Designing an antibody Fv against flagellar protein FlbD

The target is the bacterial flagellar protein FlbD: MIPVSPLKGRQVFLNADLIEAIESCPDTVLVLANGRRMVIVDSPEVVVHRIGEFRASVLAAVEANVKAAAPRLSLVDGTGE

The starting Fv, numbered sequentially along each chain, is: VH: QVQLQQSGAELVRPGTSVKISCKASGYTFTFSGIGWVKQRPGHGLEWIGDIVPYNGKTNYNEKFKGKATLTADTSSSTAYMQLSSLTSEDSAVYFCATRHDRKLYWGQGTTLTVSS VL: DIQMTQSSSSFSVSLGDRTTITCKASEDVDIFVAWFQQKPGNAPRLLISGTDNLQTGVPSRFSGSGSGKDYTLSITSLQTEDVATYYCQQYYREHRTFGGGTKLEIK

The predicted pose of the binder on its target:
């Protein structure tokens, strides 16, 4: 989820995977996978940056979960189940 | 500094094709769409289409489908418009445009003359 | 396609006066209207998007209004550099269309 500011209305959090394209003329227009179009105040560069930040945060959480799971992959004997 | 530099004027014969370039600098080309506009004397402005360089996704004015083909090369930061089966109706100035940092930037225009 | 109609092809206006340019859409375009200024030999310049959103570097004497099918560009205190052709554009749907343009001239 990334924050975007529609040209009219309040900020919303948008599923970045729904964005097919970012058109730039005359305004920033998000072309969504369902065919809907959203005109936003945010620049294309800001949207791309936020997508990158979100995906980096997901990757970091996955890495943390893998590290936490490694001790749990140890063999369990009758003393430590 | 954002700049869109278009290729130079073209004088061509009917029935041929031409490819107009729009080279971008000063911003991240890959993710910002490039729009293309036609202007004939006495006919005002016509939107041709847009392309997103990242994935090549295009959105054409129906009038220009089959006439115009939009492509982009991210390695050279250059957008292209090819016009095919040229007629005198294609004689015009063609502009590319993109948005960066809350401003719309334009190429300088490319004059195409199709003469019989 | 949605047609954009600018009923006047030209106006003659005195310096310092207020003027308005109108644009009518063939369908409701839900405020997604832009206004462009173009001087001879130059590329168009975006003045206003989203009906009333003034673009960076555009003087505050330009303003926009409208809703539904009816949209207006206003210029207060007209100056010599405002002599140009003005185009409206709708971008409500995937296909953009321009109005035919309105040329402002000085009396």
């Amino acid at each position: 989820m990334i924050p975007v500011s529609p040209l009219k209305g309040r900020q919303v959090f948008l599923n970045a995977d729904l964005i097919e394209a970012i058109e730039s003329c005359p305004d920033t227009v998000l072309v969504l996978a369902n065919g809907r179009r959203m005109v936003i105040v945010d620049s294309p560069e800001v949207v791309v940056h936020r997508i990158g930040e979100f995906r980096a945060s997901v990757l970091a959480a996955v890495e943390a979960n893998v590290k936490a799971a490694a001790p749990r992959l140890s063999l369990v004997d009758g003393t430590g189940e | 500094q954002v700049q869109l530099q278009q290729s130079g004027a073209e004088l061509v014969r009917p029935g041929t094709s031409v490819k107009i370039s729009c080279k971008a600098s000063g911003y991240t080309f890959t993710f910002s769409g490039i729009g293309w506009v036609k202007q004939r004397p006495g006919h005002g402005l016509e939107w041709i289409g847009d392309i997103v360089p990242y994935n090549g996704k295009t959105n054409y004015n129906e009038k220009f489908k089959g006439k115009a083909t939009l492509t982009a090369d991210t390695s050279s930061s250059t957008a292209y418009m090819q016009l095919s089966s040229l007629t005198s109706e294609d004689s015009a100035v063609y502009f590319c445009a993109t948005r960066h940092d809350r401003k719309l930037y334009w190429g300088q225009g490319t004059t195409l003359t199709v003469s019989s | 396609d949605i047609q954009m109609t600018q009923s006047s092809s030209s106006f003659s206006v005195s310096l310092g006066d207020r003027t308005t340019i109108t644009c009518k859409a063939s369908e409701d375009v839900d405020i997604f209207v832009a206004w462009f200024q173009q001087k001879p030999g130059n590329a168009p310049r975006l003045l206003i998007s989203g009906t009333d959103n003034l673009q960076t570097g555009v003087p505050s004497r330009f303003s926009g209004s409208g809703s539904g099918k009816d949209y207006t560009l206003s210029i207060t205190s007209l100056q010599t550099e405002d002599v140009a052709t003005y185009y409206c554009q709708q971008y409500y749907r995937e296909h953009r269309t321009f109005g035919g343009g309105t040329k402002l001239e000085i009396k």

All structures and binding effects described here come from computation, not from measurement.

Step 1. All told, the VH S32W + K57R variant is predicted to bind the target more weakly. The replacements put a bulky ring in CDR-H1 and exchange one positive side chain for another in CDR-H2. Neither this variant nor the start docks reliably, so contacts cannot explain the result. The start remains the running best.

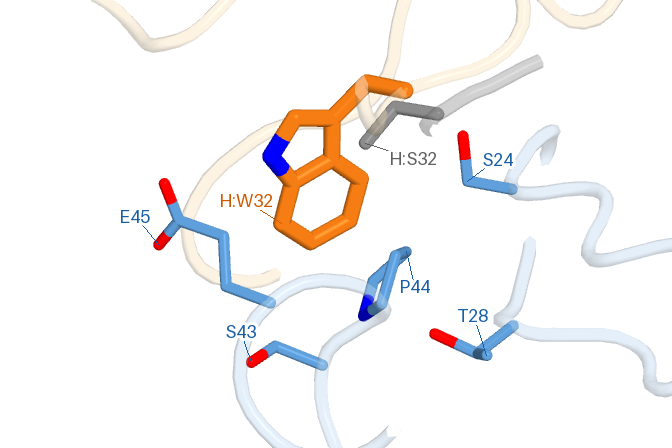
VH S32W near target S24, P44 and E45, with the old side chain gray, the new one orange and target residues blue. Only one of the repeated predictions is pictured each time, with dashes for its possible hydrogen bonds; the text counts only contacts that most of the models share.

Step 2. In the presence of VL F32L + S49T, predicted binding appears diminished. CDR-L1 loses an aromatic ring, and a framework serine gains a methyl group. The placement on the target stays uncertain, and the two effects cannot be separated. Both replacements are dropped.

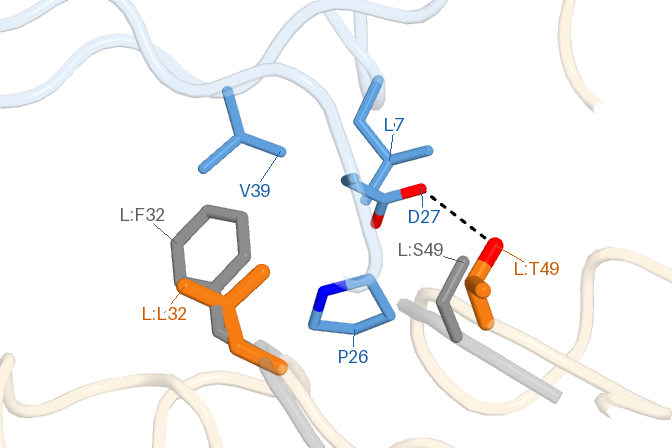
VL F32L + S49T with target L7, P26, D27 and V39.

Step 3. The computed effect of VL Y91W on binding is unfavorable. Tryptophan keeps this CDR-L3 position aromatic, but it is larger and lacks the hydroxyl. With no trustworthy complex, either difference could be responsible. Tyrosine stays.

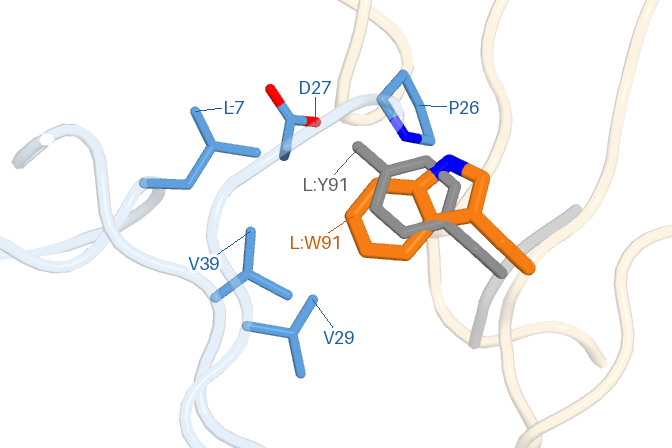
VL Y91W with target L7, P26, D27 and V39.

Step 4. For VH V52I, predicted binding is lower. The replacement adds a single carbon to a branched hydrophobic side chain in CDR-H2. The binding mode is still unresolved and offers no explanation, and valine is kept.

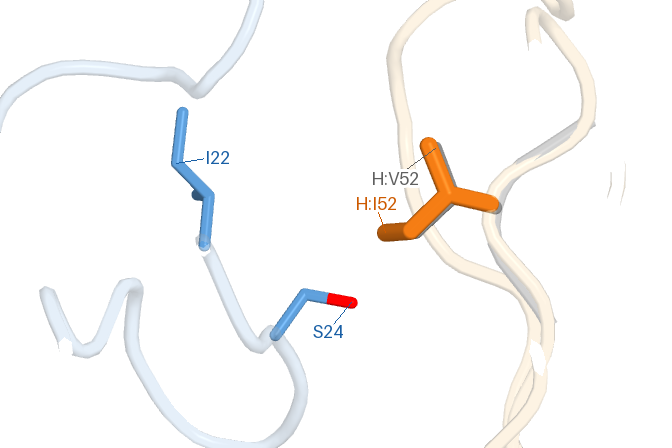
VH V52I near target I22 and S24, with the old binder overlaid on the new pose.

Step 5. The VH H100E variant is expected to bind the target more weakly. It puts a negative charge in CDR-H3, which might suit an acid-rich target poorly, but no dependable structure supports that guess. The replacement is set aside.

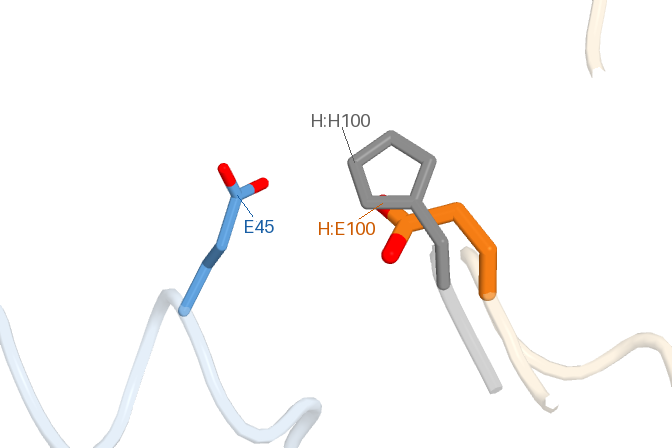
VH H100E beside target E45.

Step 6. With VH L104E + VL Y91D present, modelled binding appears diminished. A hydrophobic residue in CDR-H3 and an aromatic one in CDR-L3 both become acids. Docking remains uncertain, neither replacement can be singled out, and the start is still the running best.

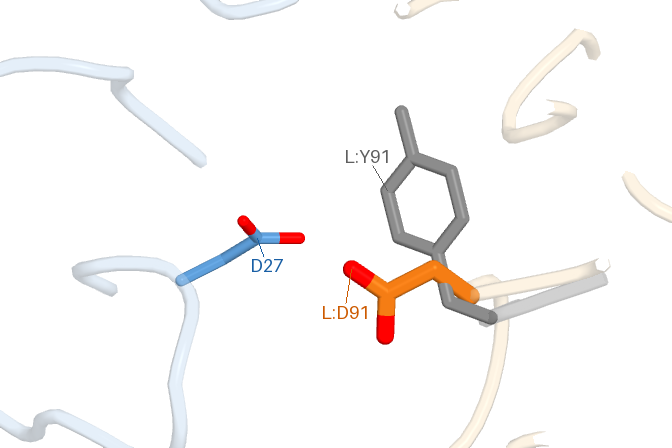
VL Y91D near target D27, with the old binder overlaid on the new pose.

Step 7. The predicted effect of VH R102Q is favorable. A long, positive side chain in CDR-H3 becomes a shorter, neutral amide, and the Fv now settles into a credible position on the target. Q102 only grazes target V41, too little to explain the gain, although glutamine may be easier to accommodate there than arginine. This variant becomes the running best.

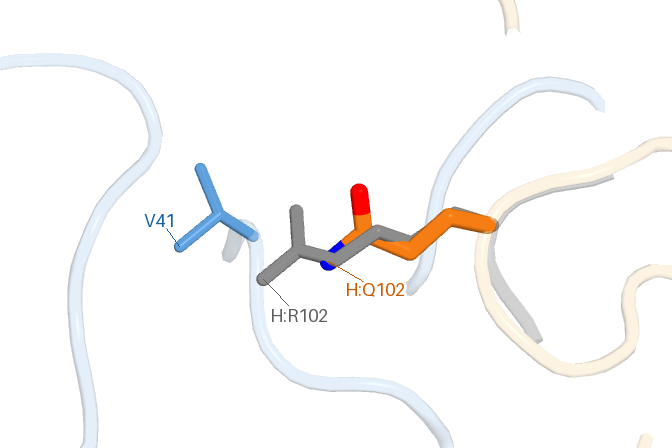
VH R102Q beside target V41.

Step 8. For VL R93N, computed binding is lower. Arginine and asparagine at this CDR-L3 position both merely brush target R37, so removing a positive charge near it brings no evident benefit. Elsewhere, VH W47 gains packing against target C25, while VH S32 loses its hydrogen bond to target S24. The interface seems to shift, but the local contacts do not say why. R93 is retained.

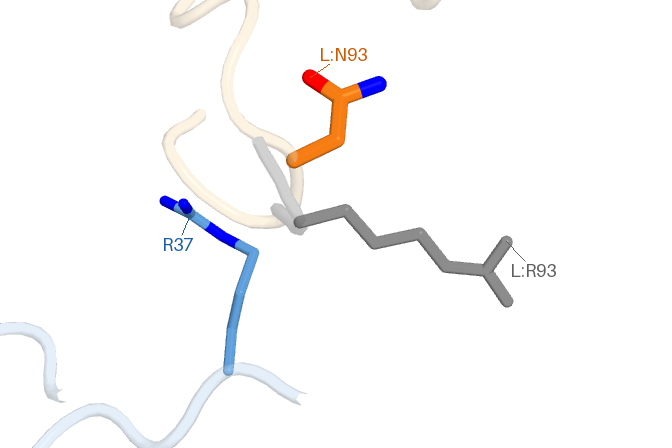
VL R93N beside target R37.

Step 9. All told, the VH G33S variant is predicted to bind much more weakly. In the running best, the backbone of this CDR-H1 glycine hydrogen-bonds to target S24. With serine, the complex can no longer be placed with confidence. Such a close backbone approach probably leaves little room for a side chain, and glycine stays.

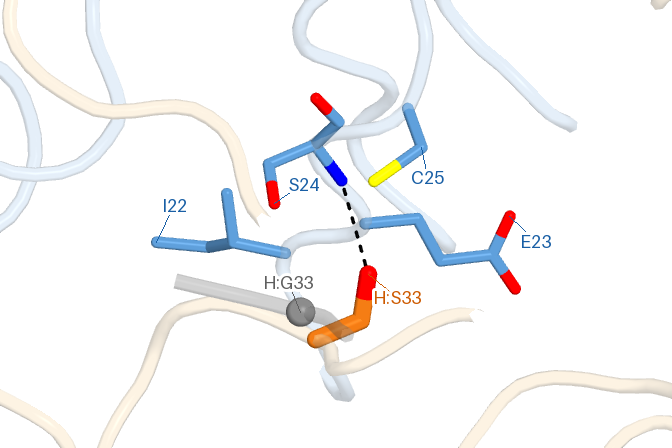
VH G33S with target I22, E23, S24 and C25.

Step 10. In the presence of VH R99K, predicted binding appears diminished. In CDR-H3, arginine lies against target S24 and D27, hydrogen-bonds to the backbone of target P26 and forms a salt bridge with D27. Lysine keeps all of these, though VH S32 loses its hydrogen bond to target S24. The contacts give no firm explanation, but arginine's broad, flat head may hold this loop better than a single amino group. R99 is kept.

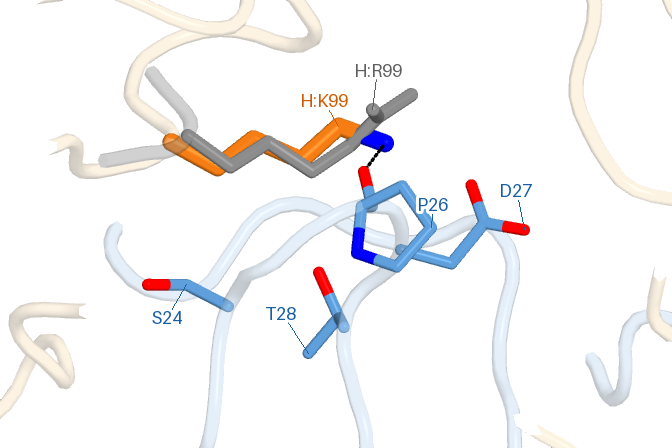
VH R99K with target S24, P26, D27 and T28.

Step 11. The modelled effect of VH K57Y + L104E is strongly unfavorable. Beforehand, K57 in CDR-H2 rests on target E20 and A21 and pairs its charge with E20, while L104 in CDR-H3 packs against target C25. Afterward, no reliable complex emerges. Tyrosine cannot supply the salt bridge, and glutamate is a poor substitute in a hydrophobic contact, so either or both could be responsible. Neither is carried forward.

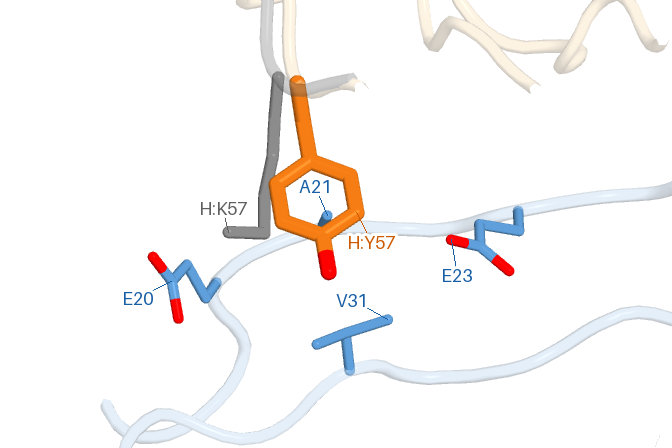
VH K57Y with target E20, A21, E23 and V31.

Step 12. For VL Y91H, predicted binding is far lower. The tyrosine lies against target P26 and D27 and hydrogen-bonds to D27, whereas the histidine variant has no well-defined binding mode. Since the larger tryptophan also fared worse in step 3, the site seems to need tyrosine's particular combination of ring size and hydroxyl reach. Y91 stays.

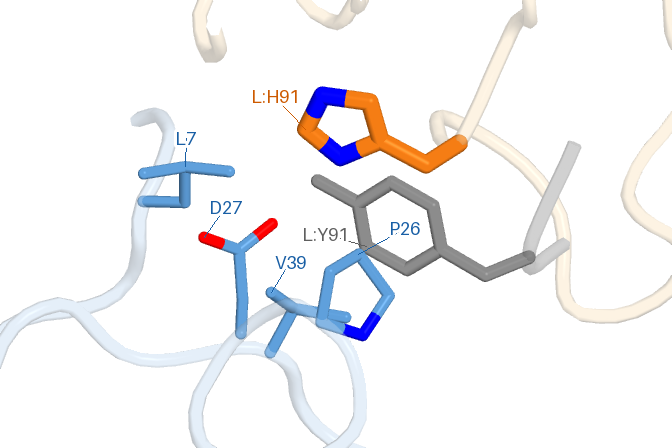
VL Y91H with target L7, P26, D27 and V39.

Step 13. The VH D50L + D101N variant is expected to bind much more weakly. D50 in CDR-H2 sits close to the like-charged target E23, and D101 in CDR-H3 lightly touches target S43 and E45. Removing acids near acids sounds helpful, yet the docking becomes unreliable. The old contacts do not explain this, though D50 may support the shape of the binding site in a way leucine cannot. The R102Q design remains the running best.

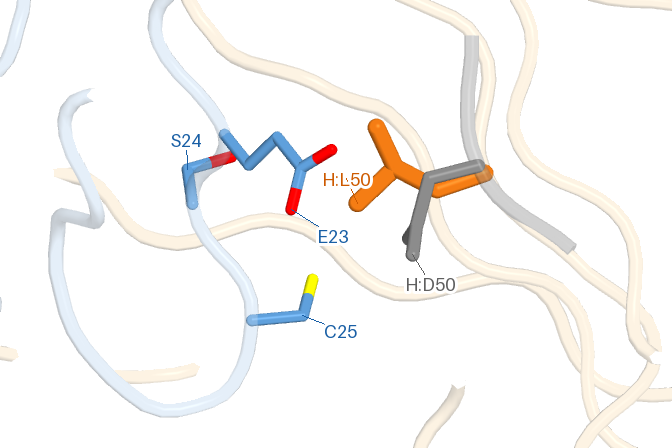
VH D50L with target E23, S24 and C25.

Step 14. With VH S32V present, computed binding appears enhanced. Serine at this CDR-H1 position hydrogen-bonds to target S24 and packs against target P44, which begins a helix. Valine gives up the hydrogen bond but keeps the packing, and its nonpolar branches plausibly suit the proline ring better. Target S24 also finds new hydrogen-bond partners in VH T98 and the backbone of VH R99, so losing the serine's bond need not be costly in itself. S32V joins R102Q in the running best.

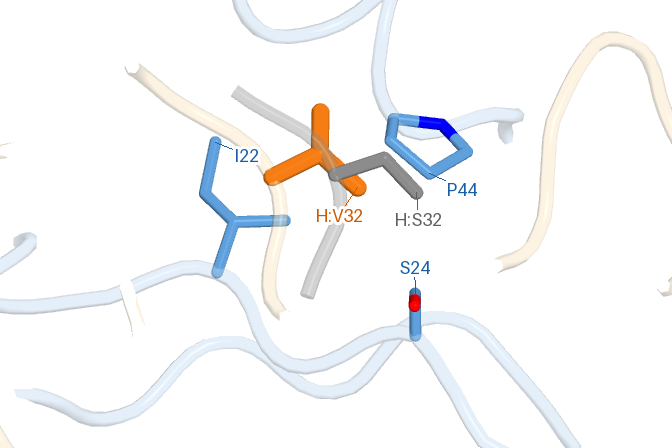
VH S32V with target I22, S24 and P44.

Step 15. The predicted effect of VH D101G + VL R96K is favorable. In CDR-H3, D101 makes a backbone hydrogen bond to target E45 but also holds its negative charge near that glutamate. Glycine keeps the bond and removes the like charge. In CDR-L3, R96 forms a salt bridge with target E23, hydrogen-bonds to the backbone of target C25 and lies near the positive target R37. Lysine keeps only the bond to C25. Relief of two repulsions may outweigh the lost salt bridge, although neither replacement can be credited alone. Both enter the running best.

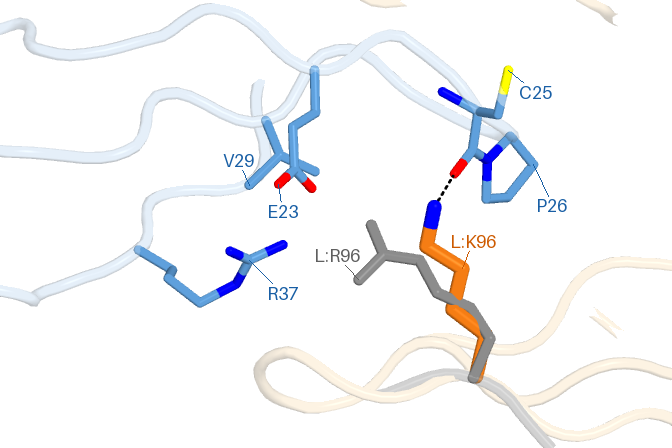
VL R96K with target E23, C25, P26, V29 and R37.

Step 16. For VH G35F, modelled binding is far lower. Glycine in CDR-H1 hardly reaches target C25, while phenylalanine presses against both S24 and C25. However, VH L104 loses its packing on C25, and VH K57 stops packing on target E20 and A21. K57 gains a salt bridge with target E23 but also approaches the like-charged target R37, and VH N59 gains a hydrogen bond to E23. The ring appears to wedge the target out of position, at a cost the new contacts do not repay. G35 is retained.

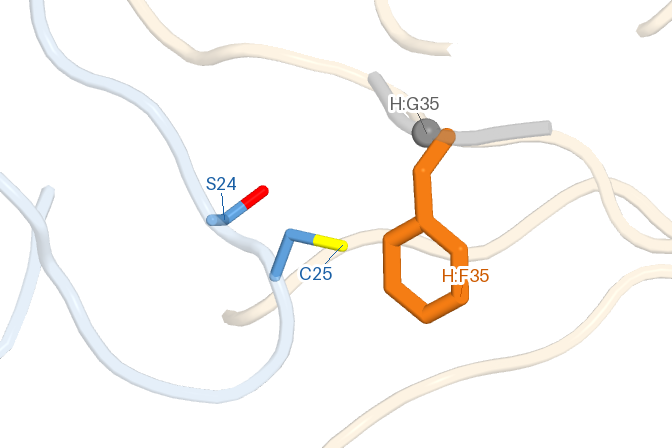
VH G35F against target S24 and C25.

Step 17. All told, VH G33S, made on the current running best, is predicted to bind much more weakly. Glycine here hydrogen-bonds through its backbone to target S24 and to the backbone of target I22. Serine keeps the first bond, adds further hydrogen bonds to S24 and packs against target E23, but it loses the pairing with I22. VH R99 also loses its salt bridge to target D27, and VH Q102 its hydrogen bond to the backbone of target V41. As in step 9, even a small side chain seems to disturb a close fit, and the replacement is dropped.

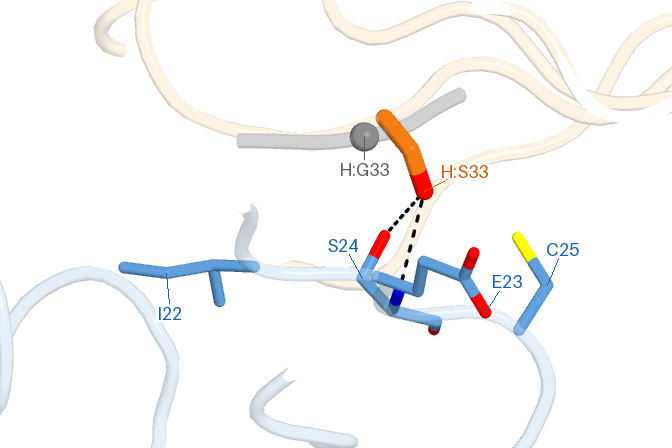
VH G33S with target I22, E23, S24 and C25.

The best design overall carries VH S32V + D101G + R102Q and VL R96K. It has a confidently modelled interface and is predicted to bind far better than the start.

Its sequence is: VH: QVQLQQSGAELVRPGTSVKISCKASGYTFTFVGIGWVKQRPGHGLEWIGDIVPYNGKTNYNEKFKGKATLTADTSSSTAYMQLSSLTSEDSAVYFCATRHGQKLYWGQGTTLTVSS VL: DIQMTQSSSSFSVSLGDRTTITCKASEDVDIFVAWFQQKPGNAPRLLISGTDNLQTGVPSRFSGSGSGKDYTLSITSLQTEDVATYYCQQYYREHKTFGGGTKLEIK

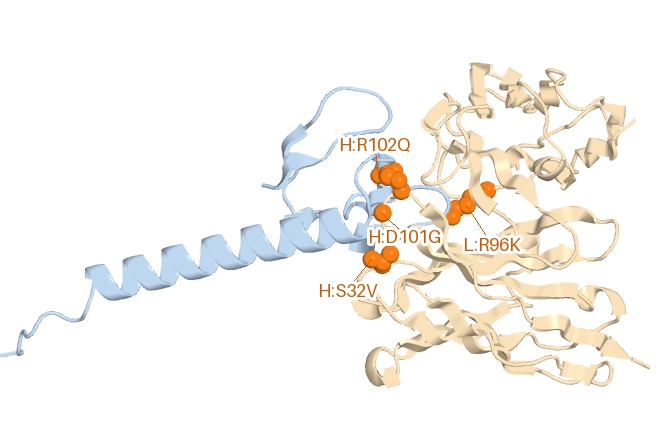
The whole final complex, with the target pale blue, the binder pale orange and side chains that differ from the start as orange spheres.

The predictions favor a binder built around the FlbD loop from S24 to D27. Target D27 is best met by arginine at VH 99 and tyrosine at VL 91, with a further hydrogen bond from VL S49. Target S24 bonds to VH T98 and to the backbones of VH G33 and R99. Target C25 and P26 take nonpolar packing, from VH L104 and from VL A34, L46 and Y91 respectively. Glycines at VH 33 and 35 appear to leave room for this close approach.

Around that center, the models favor valine at VH 32 against target P44, and neutral glutamine at VH 102 by the backbone of target V41. Glycine at VH 101 and lysine at VL 96 are favored as a pair, keeping their hydrogen bonds without like charges near target E45 and R37. The edges of the modelled interface hold salt bridges from VH K57 to target E20 and from VL D30 to target K8, along with aromatic packing of VH F31 on target V48 and VL F32 on target L7 and V39.

The predictions argue against adding side chains at VH 33 or 35, substituting other rings for VL Y91, exchanging VH R99 for lysine, or placing an acid at VH 100, which packs against target E45. They also caution that extra local contacts can come at the expense of the fit across the rest of the interface.